# Mutating a nanobody against a four helix bundle protein

The target was a four helix bundle protein from Cytophagales, or possibly one domain of it: MPNYSNLQEKAINFAIQIKDLNHLLKFKKEFVIADQIFRSSTSVGANIWEAKYSESRNDLIHKYAISLKEINETLFWLDLLFKSQVISLEQYQILFEKGEEILKILITIIKKLKGI

The starting binder was a nanobody (VHH): QVQLQESGGGLVQAGSSLRLACAATGSISTIFLMGWYRQAPGKQRGMVAIIYGRGSTEYADSVKGRFTISRDNAKNTVYLQMNSLKPEDTATYYCHAFAEVYDGSSFDVGDYWGQGTQVTVSS

The predicted pose of the binder on its target:
Amino acid sequence: MPNYSNLQEKAINFAIQIKDLNHLLKFKKEFVIADQIFRSSTSVGANIWEAKYSESRNDLIHKYAISLKEINETLFWLDLLFKSQVISLEQYQILFEKGEEILKILITIIKKLKGI
Amino acid sequence: QVQLQESGGGLVQAGSSLRLACAATGSISTIFLMGWYRQAPGKQRGMVAIIYGRGSTEYADSVKGRFTISRDNAKNTVYLQMNSLKPEDTATYYCHAFAEVYDGSSFDVGDYWGQGTQVTVSS
Repeated sequence: MPNYSNLQEKAINFAIQIKDLNHLLKFKKEFVIADQIFRSSTSVGANIWEAKYSESRNDLIHKYAISLKEINETLFWLDLLFKSQVISLEQYQILFEKGEEILKILITIIKKLKGI
Repeated sequence: QVQLQESGGGLVQAGSSLRLACAATGSISTIFLMGWYRQAPGKQRGMVAIIYGRGSTEYADSVKGRFTISRDNAKNTVYLQMNSLKPEDTATYYCHAFAEVYDGSSFDVGDYWGQGTQVTVSS
């Protein structure tokens, strides 16, 4: 479906995949982790979205830093779900790879903004 | 591929005005900020003005009150209105953008620079 176009699109698509996973987790009665991973994954995209409307270089760095923190948290929840046998290796690999891609991009952006 | 195209430079007398323009074209998905930098011979490149996505601005102390940066988001173009020009404003002026680019096969985020336009202010 969508071709890769920008970081925002990647973040939205990732959150949609987590939303689909969230429905499965709630069916399996993993309510606490389902809520946590949904909150963290949607926050990634929300802060990337807000970065477009930053008021300063420091504000821009701050917004991306929040997204970086949230993607790291999301990856932690994925790892927990896999190691506690709630999700399959296949589900884990797909989602973790997508999340790592976003993580690496955020790290690169933050480094470039700080390394002026 | 991203290109920043500057225009509007030239030779003017002290006290005159110039308006620089910079159009950003190519495979740009998002521009986070744009700005102008300048470099005189033998000097380091320095910030002149920045405009952010929400429209807030930042200026070097040496140009405050004389220069105004503005942006046309529909055209991905940034302008620098330079009033009350002084010989010390003589420099090559470079357009800068911090932007996300994607051309369907490659992705990048980073700093993009124009080739520069010369501004010379005679006394």

The site on the target took in an N-terminal stretch (N3 to L7, plus K10), a loop (S54 to S56) with nearby helical residues (A51 to Y53, R57, L60 and Y64), and a helical face near the C-terminus (I105, I109, K112 and L113). The model could not place the starting nanobody on the target with confidence.

All structures here were computed, as was every verdict on whether a mutation helped, hurt or left binding unchanged; nothing was measured. Each mutant was made from the running best and compared with it. Residues are numbered sequentially along each chain, not by an antibody scheme.

## 1. Y102W/F107M

Y102W/F107M, both in the binder's CDR3 loop, left predicted binding about the same. The enlarged ring of W102 rested on target N6, and the flexible M107 lay against target I105. The model could place these contacts, unlike those of the start, but that brought no clear advantage. The starting sequence remained the running best.

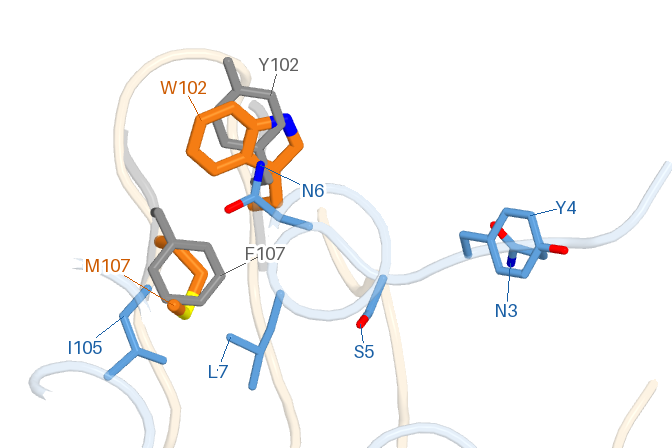
F107M and Y102W, with old side chains in gray, new ones in orange, and target N3 to L7 and I105 in blue. These views use one predicted model apiece and draw its polar contacts as dashes; only those that persist from model to model count as bonds in the text.

## 2. S56Y/E100H

S56Y/E100H gave a predicted loss. A small hydroxyl side chain in CDR2 became a bulky aromatic, and CDR3 gave up a negative charge. Neither parent nor mutant had a reliable placement, so no contact explained the loss.

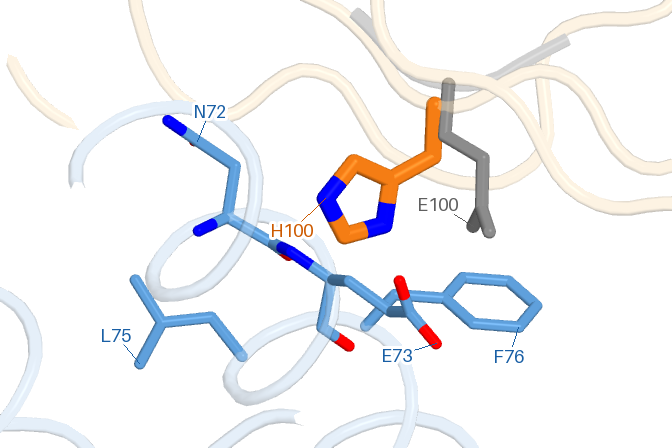
E100H near target N72, E73, L75 and F76, with the old binder laid onto the new pose.

## 3. S56D/E100Y

With S56D/E100Y, predicted binding was weaker. This pair added an acid to CDR2 and replaced one in CDR3 with an aromatic ring. Like mutant 2, it removed binder E100, hinting that the glutamate was useful, although both mutants also changed binder S56 and neither yielded trustworthy contacts.

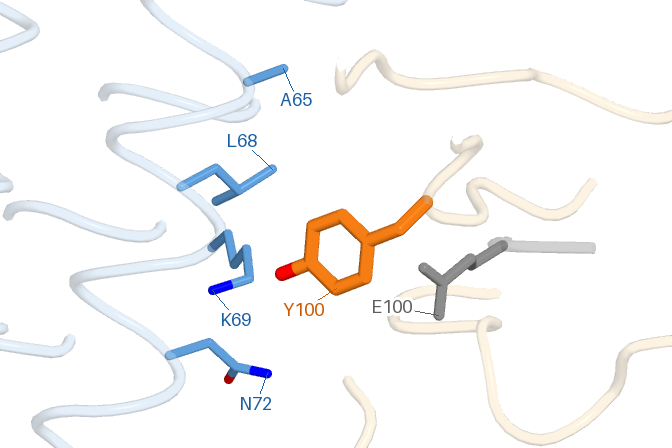
E100Y near target A65, L68, K69 and N72, with the old binder laid onto the new pose.

## 4. G53I/F107L

G53I/F107L made no appreciable difference to predicted binding. It put a branched side chain in place of a CDR2 glycine and traded a CDR3 ring for a smaller hydrophobic group. The nanobody's position remained uncertain, so this did not show whether a well-formed interface would tolerate either change.

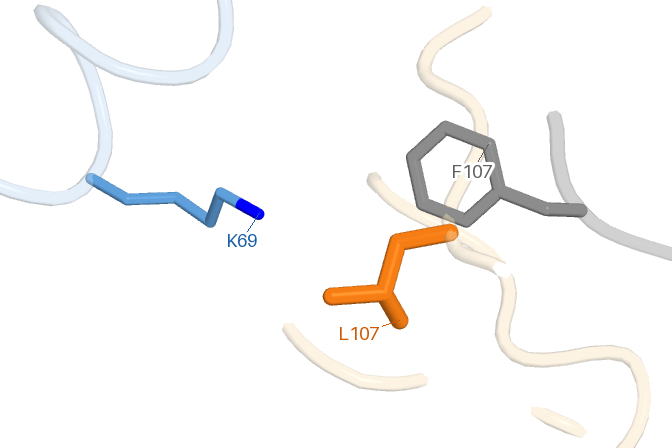
F107L near target K69, with the old binder laid onto the new pose.

## 5. L33Y/F98Y

L33Y/F98Y made the nanobody less likely to bind, by the model. Tyrosine added bulk to CDR1 at position 33 and a hydroxyl to the CDR3 ring at position 98. Without a dependable structure of the complex, the loss could not be traced to either.

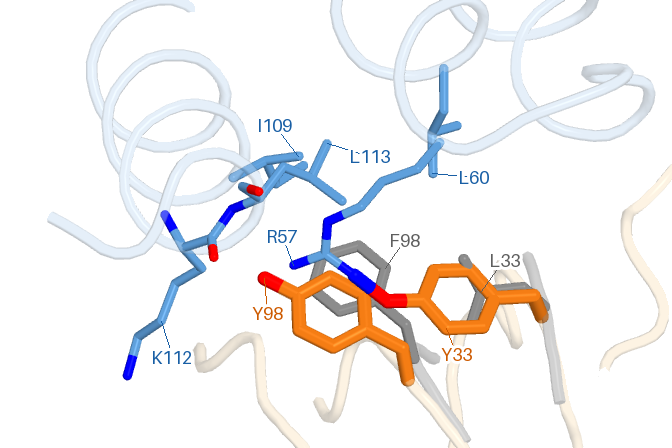
F98Y and L33Y with target R57, L60, I109, K112 and L113.

## 6. R54T/S56D

Predicted binding was essentially unchanged by R54T/S56D. Removing an arginine and adding an aspartate made CDR2 more negative, but the nanobody still found no settled position. Neither mutation was kept.

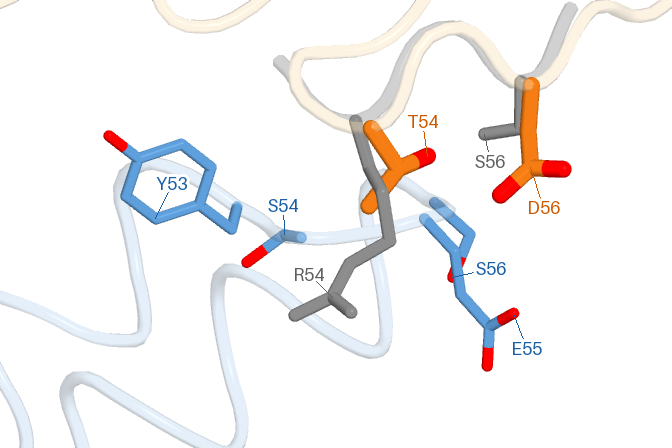
Binder mutations R54T and S56D with target Y53, S54, E55 and S56.

## 7. Y52S/F107L

Y52S/F107L led to a predicted loss. CDR2 and CDR3 each lost an aromatic ring, and there were no reliable contacts to compare. F107L had also appeared in the neutral mutant 4, which cast some suspicion on Y52S, though the different partner mutation there left this an inference.

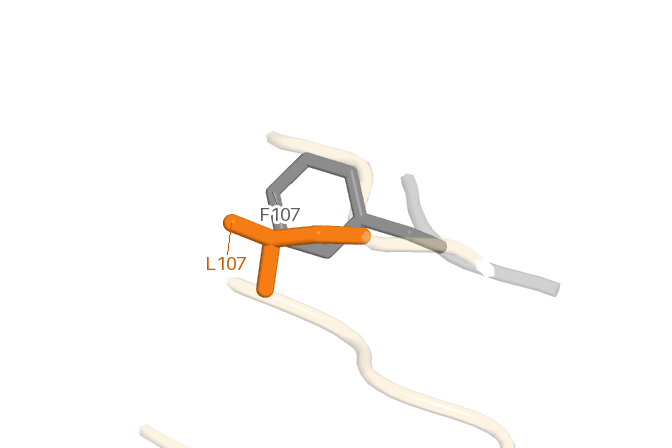
F107L, with the old binder laid onto the new pose and no target residue close enough to draw.

## 8. F98Y/V109I

The CDR3 pair F98Y/V109I weakened predicted binding. Both changes were conservative, adding only a hydroxyl and a methylene group, and the complex remained too uncertain to explain the result. F98Y had now featured in two losses, suggesting that a polar tip might be unwelcome at binder position 98.

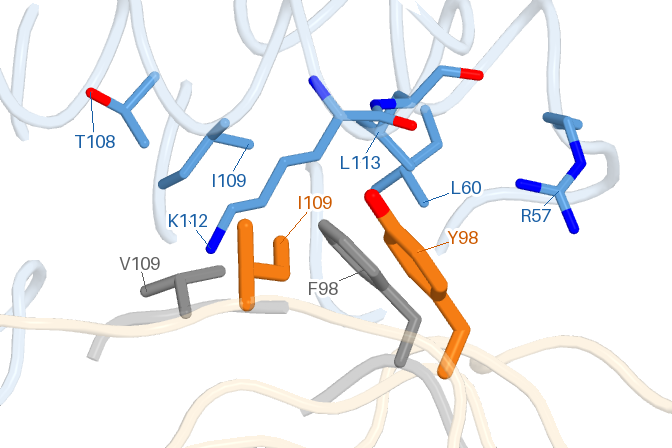
Binder mutations F98Y and V109I with target R57, L60, T108, I109, K112 and L113.

## 9. Y102F/D111W

Y102F/D111W, both in CDR3, produced a predicted gain and became the running best. The nanobody now took up a defined position. F102, lacking the tyrosine hydroxyl, sat against target N6. W111 leaned on target R57 and formed a hydrogen bond to the backbone of target K112.

Tryptophan offers a broad face for an arginine to lie on and a ring NH that can donate a hydrogen bond, neither of which aspartate has. That made W111 a plausible contributor, but the two mutations were not tested separately.

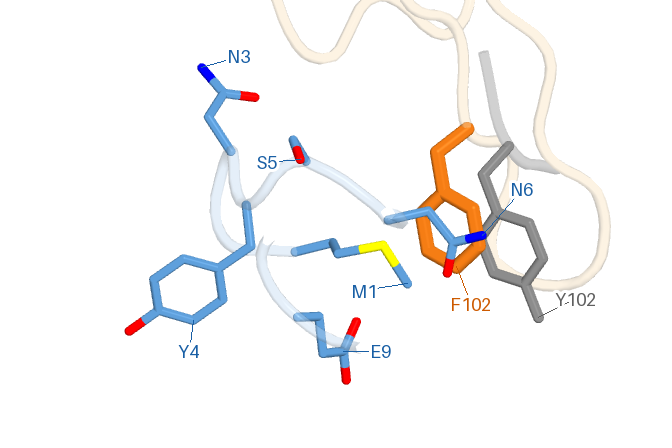
Y102F with target M1, N3, Y4, S5, N6 and E9.

## 10. E100F/G104H

E100F/G104H, again in CDR3, caused a large predicted loss. In the running best, binder E100 lay against target S5, hydrogen-bonding to it and to the backbone of target N6 and L7. Binder G104 had no lasting contact. The mutant could no longer be placed reliably.

Phenylalanine cannot replace a carboxylate's hydrogen bonds, which offered a likely explanation. Losing glycine's flexibility may also have disturbed the loop.

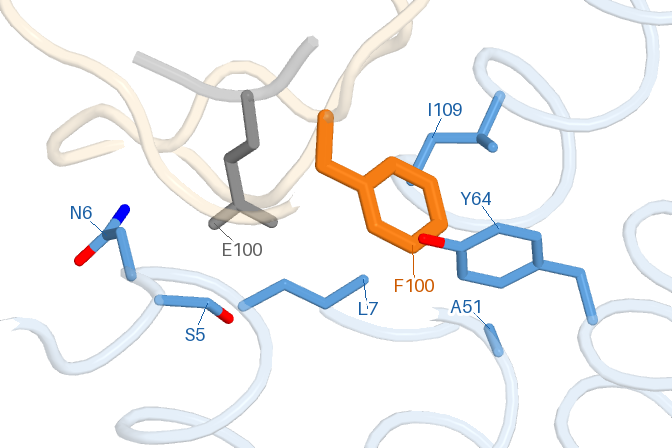
E100F with target S5, N6, L7, A51, Y64 and I109, the mutant laid onto the earlier design's pose.

## 11. L33E/S105L

After L33E/S105L, predicted binding was much stronger, and both mutations were carried forward. In CDR1, L33 had only grazed target L60, whereas E33 formed a salt bridge with target R57. In CDR3, S105 had lacked a steady partner, whereas L105 rested on target Y4.

Two underused positions thus acquired complementary partners: an acid met a base, and a hydrophobic chain met an aromatic ring. Elsewhere, binder E100 gained packing against target N6, and binder W111 against target K112 and L113, so a closer overall fit may have contributed too.

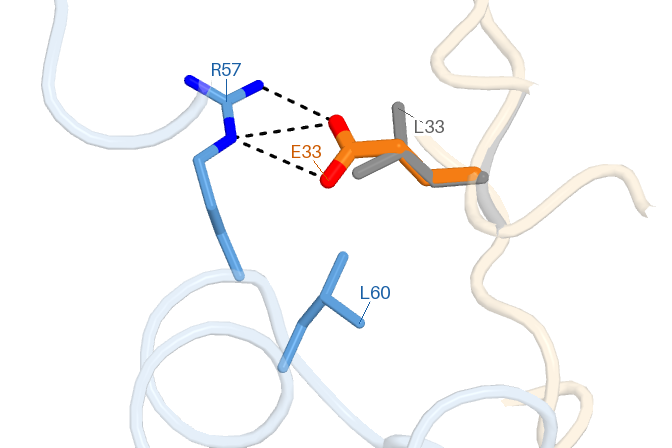
L33E with target R57 and L60.

## 12. E33L/F102Y

E33L/F102Y, restoring two starting residues, made binding far less likely by the model. The salt bridge to target R57 gave way to a glancing contact between L33 and target L60. Binder F102 had spanned target Y4, S5 and N6, but Y102 met only N6.

Binder W111 also lost its packing against target K112. Binder E100 exchanged packing on target N6 for contact with S5 and hydrogen bonds to S5 and the N6 backbone. Since L105 was still present, the result supported a role for the salt bridge, although the restored hydroxyl at position 102 could have shared the blame.

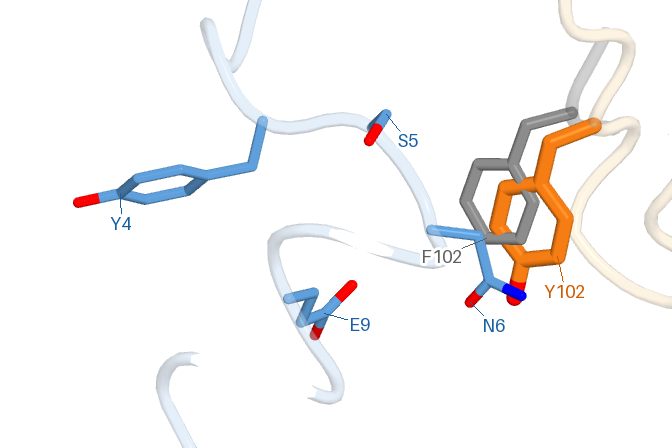
F102Y with target Y4, S5, N6 and E9.

## 13. Y52G/L105F

Y52G/L105F brought a large predicted loss. Binder Y52 in CDR2 had covered target E55, S56 and R57, while L105 in CDR3 had met target Y4. The mutant had no dependable placement. Glycine removed the whole aromatic surface and may have loosened CDR2, in keeping with the loss seen alongside Y52S in mutant 7. A poor fit of the larger F105 could not be excluded.

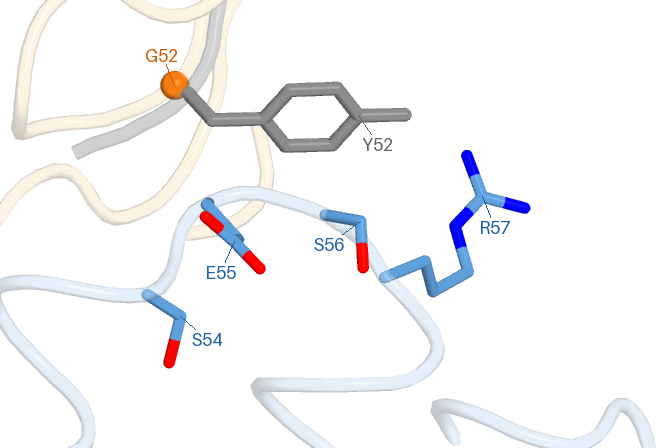
Y52G with target S54, E55, S56 and R57, the mutant laid onto the earlier design's pose.

## 14. F102L/V109I

F102L/V109I strengthened predicted binding, and this CDR3 mutant became the running best. Binder V109 had touched target I109 and hydrogen-bonded through its own backbone to target K112. Isoleucine kept both interactions and also reached target L7. Meanwhile, L102 only brushed target N6, giving up the contact F102 had made with target Y4 to N6.

Better filling of the hydrophobic space by target L7 and I109 may have outweighed that sacrifice. V109I had been part of a loss in mutant 8, however, so any benefit seemed to depend on the accompanying sequence.

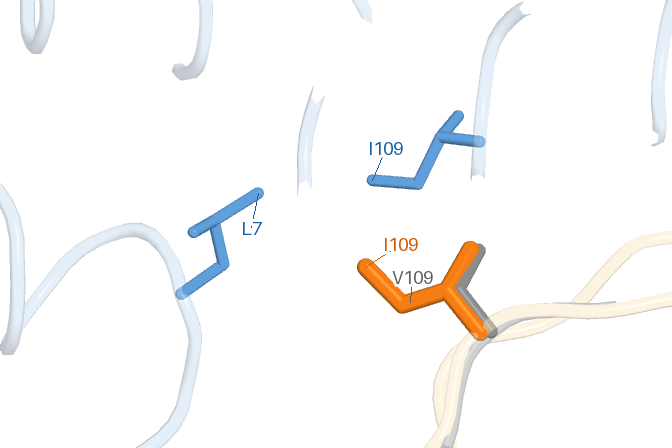
Binder mutation V109I with target L7 and I109.

## 15. F32Y/F98R

With F32Y/F98R, predicted binding was much weaker. Binder F32 in CDR1 had nestled among target A51, K52, L60 and Y64, and F98 in CDR3 against target L60, I109 and L113. The model lost confidence in the mutant's position.

Burying a hydroxyl or a charge on such largely nonpolar surfaces is usually costly. That reading also fitted the earlier losses involving F98Y, though neither position was ever changed alone.

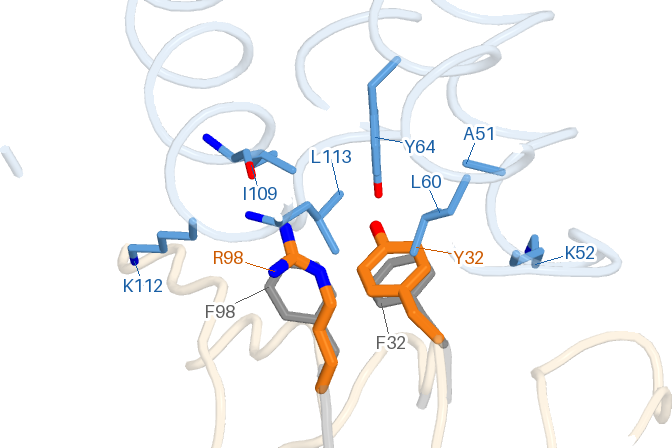
F98R and F32Y with target A51, K52, L60, Y64, I109, K112 and L113, the mutant laid onto the earlier design's pose.

## 16. T30Q/S106L

T30Q/S106L resulted in a large predicted loss. In CDR1, Q30 lay against target K52 as T30 had. In CDR3, S106 had formed a backbone-to-backbone hydrogen bond with target N3, but L106 made no persistent contact. Binder L102 gained packing against target Y4 and S5, without rescuing the mutant.

Leucine has the same backbone groups as serine, so the lost bond suggested a shift in the loop. A cost from Q30 remained possible.

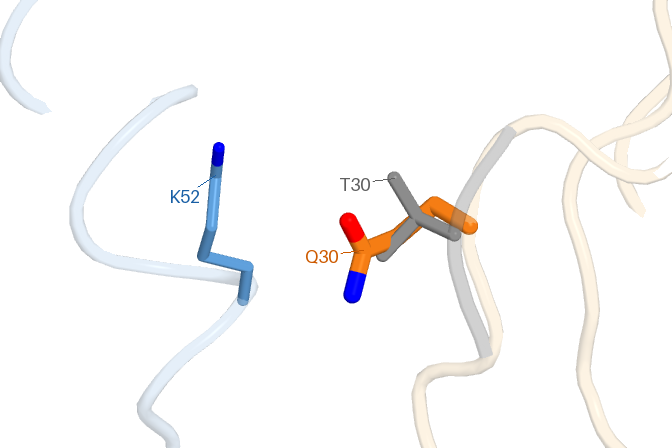
T30Q with target K52.

## The resulting design

The overall best was mutant 14: QVQLQESGGGLVQAGSSLRLACAATGSISTIFEMGWYRQAPGKQRGMVAIIYGRGSTEYADSVKGRFTISRDNAKNTVYLQMNSLKPEDTATYYCHAFAEVLDGLSFDIGWYWGQGTQVTVSS

Relative to the start, it carried L33E/Y102L/S105L/V109I/D111W. Its predicted binding was far stronger, and its interface was modelled with confidence.

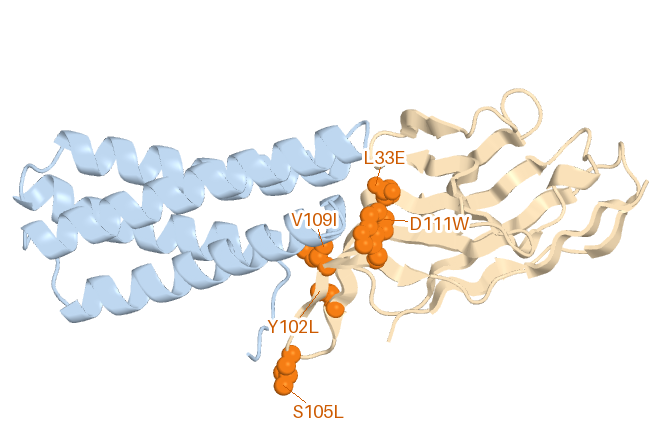
The final complex, with the target in pale blue, the binder in pale orange and side chains that differ from the start as orange spheres.

## What this target wants from a binder

The predictions favored a nonpolar center. Binder F32 and F98 met the helical surface around target L60, while binder I109 bridged target L7 and I109. Binder F107 covered target S5 to L7, K10 and I105, although its replacements were tried only in the starting sequence.

Around that center, they favored complementary charges and broad rings. Target R57 received a salt bridge from binder E33, a hydrogen bond from framework Y37, and packing from binder Y52 and W111, the latter also reaching target K112 and L113. Binder D108 paired with target K112, and binder R54 with target E55.

At the target's N-terminal stretch, the preferred binder had glutamate at 100 to bond with the target backbone, leucine at 105 against target Y4, and serine at 106 with its backbone bonded to target N3. Binder position 102 did not need a ring.

As inferences from paired mutations, the predictions argued against polar or charged groups at binder positions 32 and 98, shrinking Y52, removing the acids at 33 and 100, and adding bulk at 106.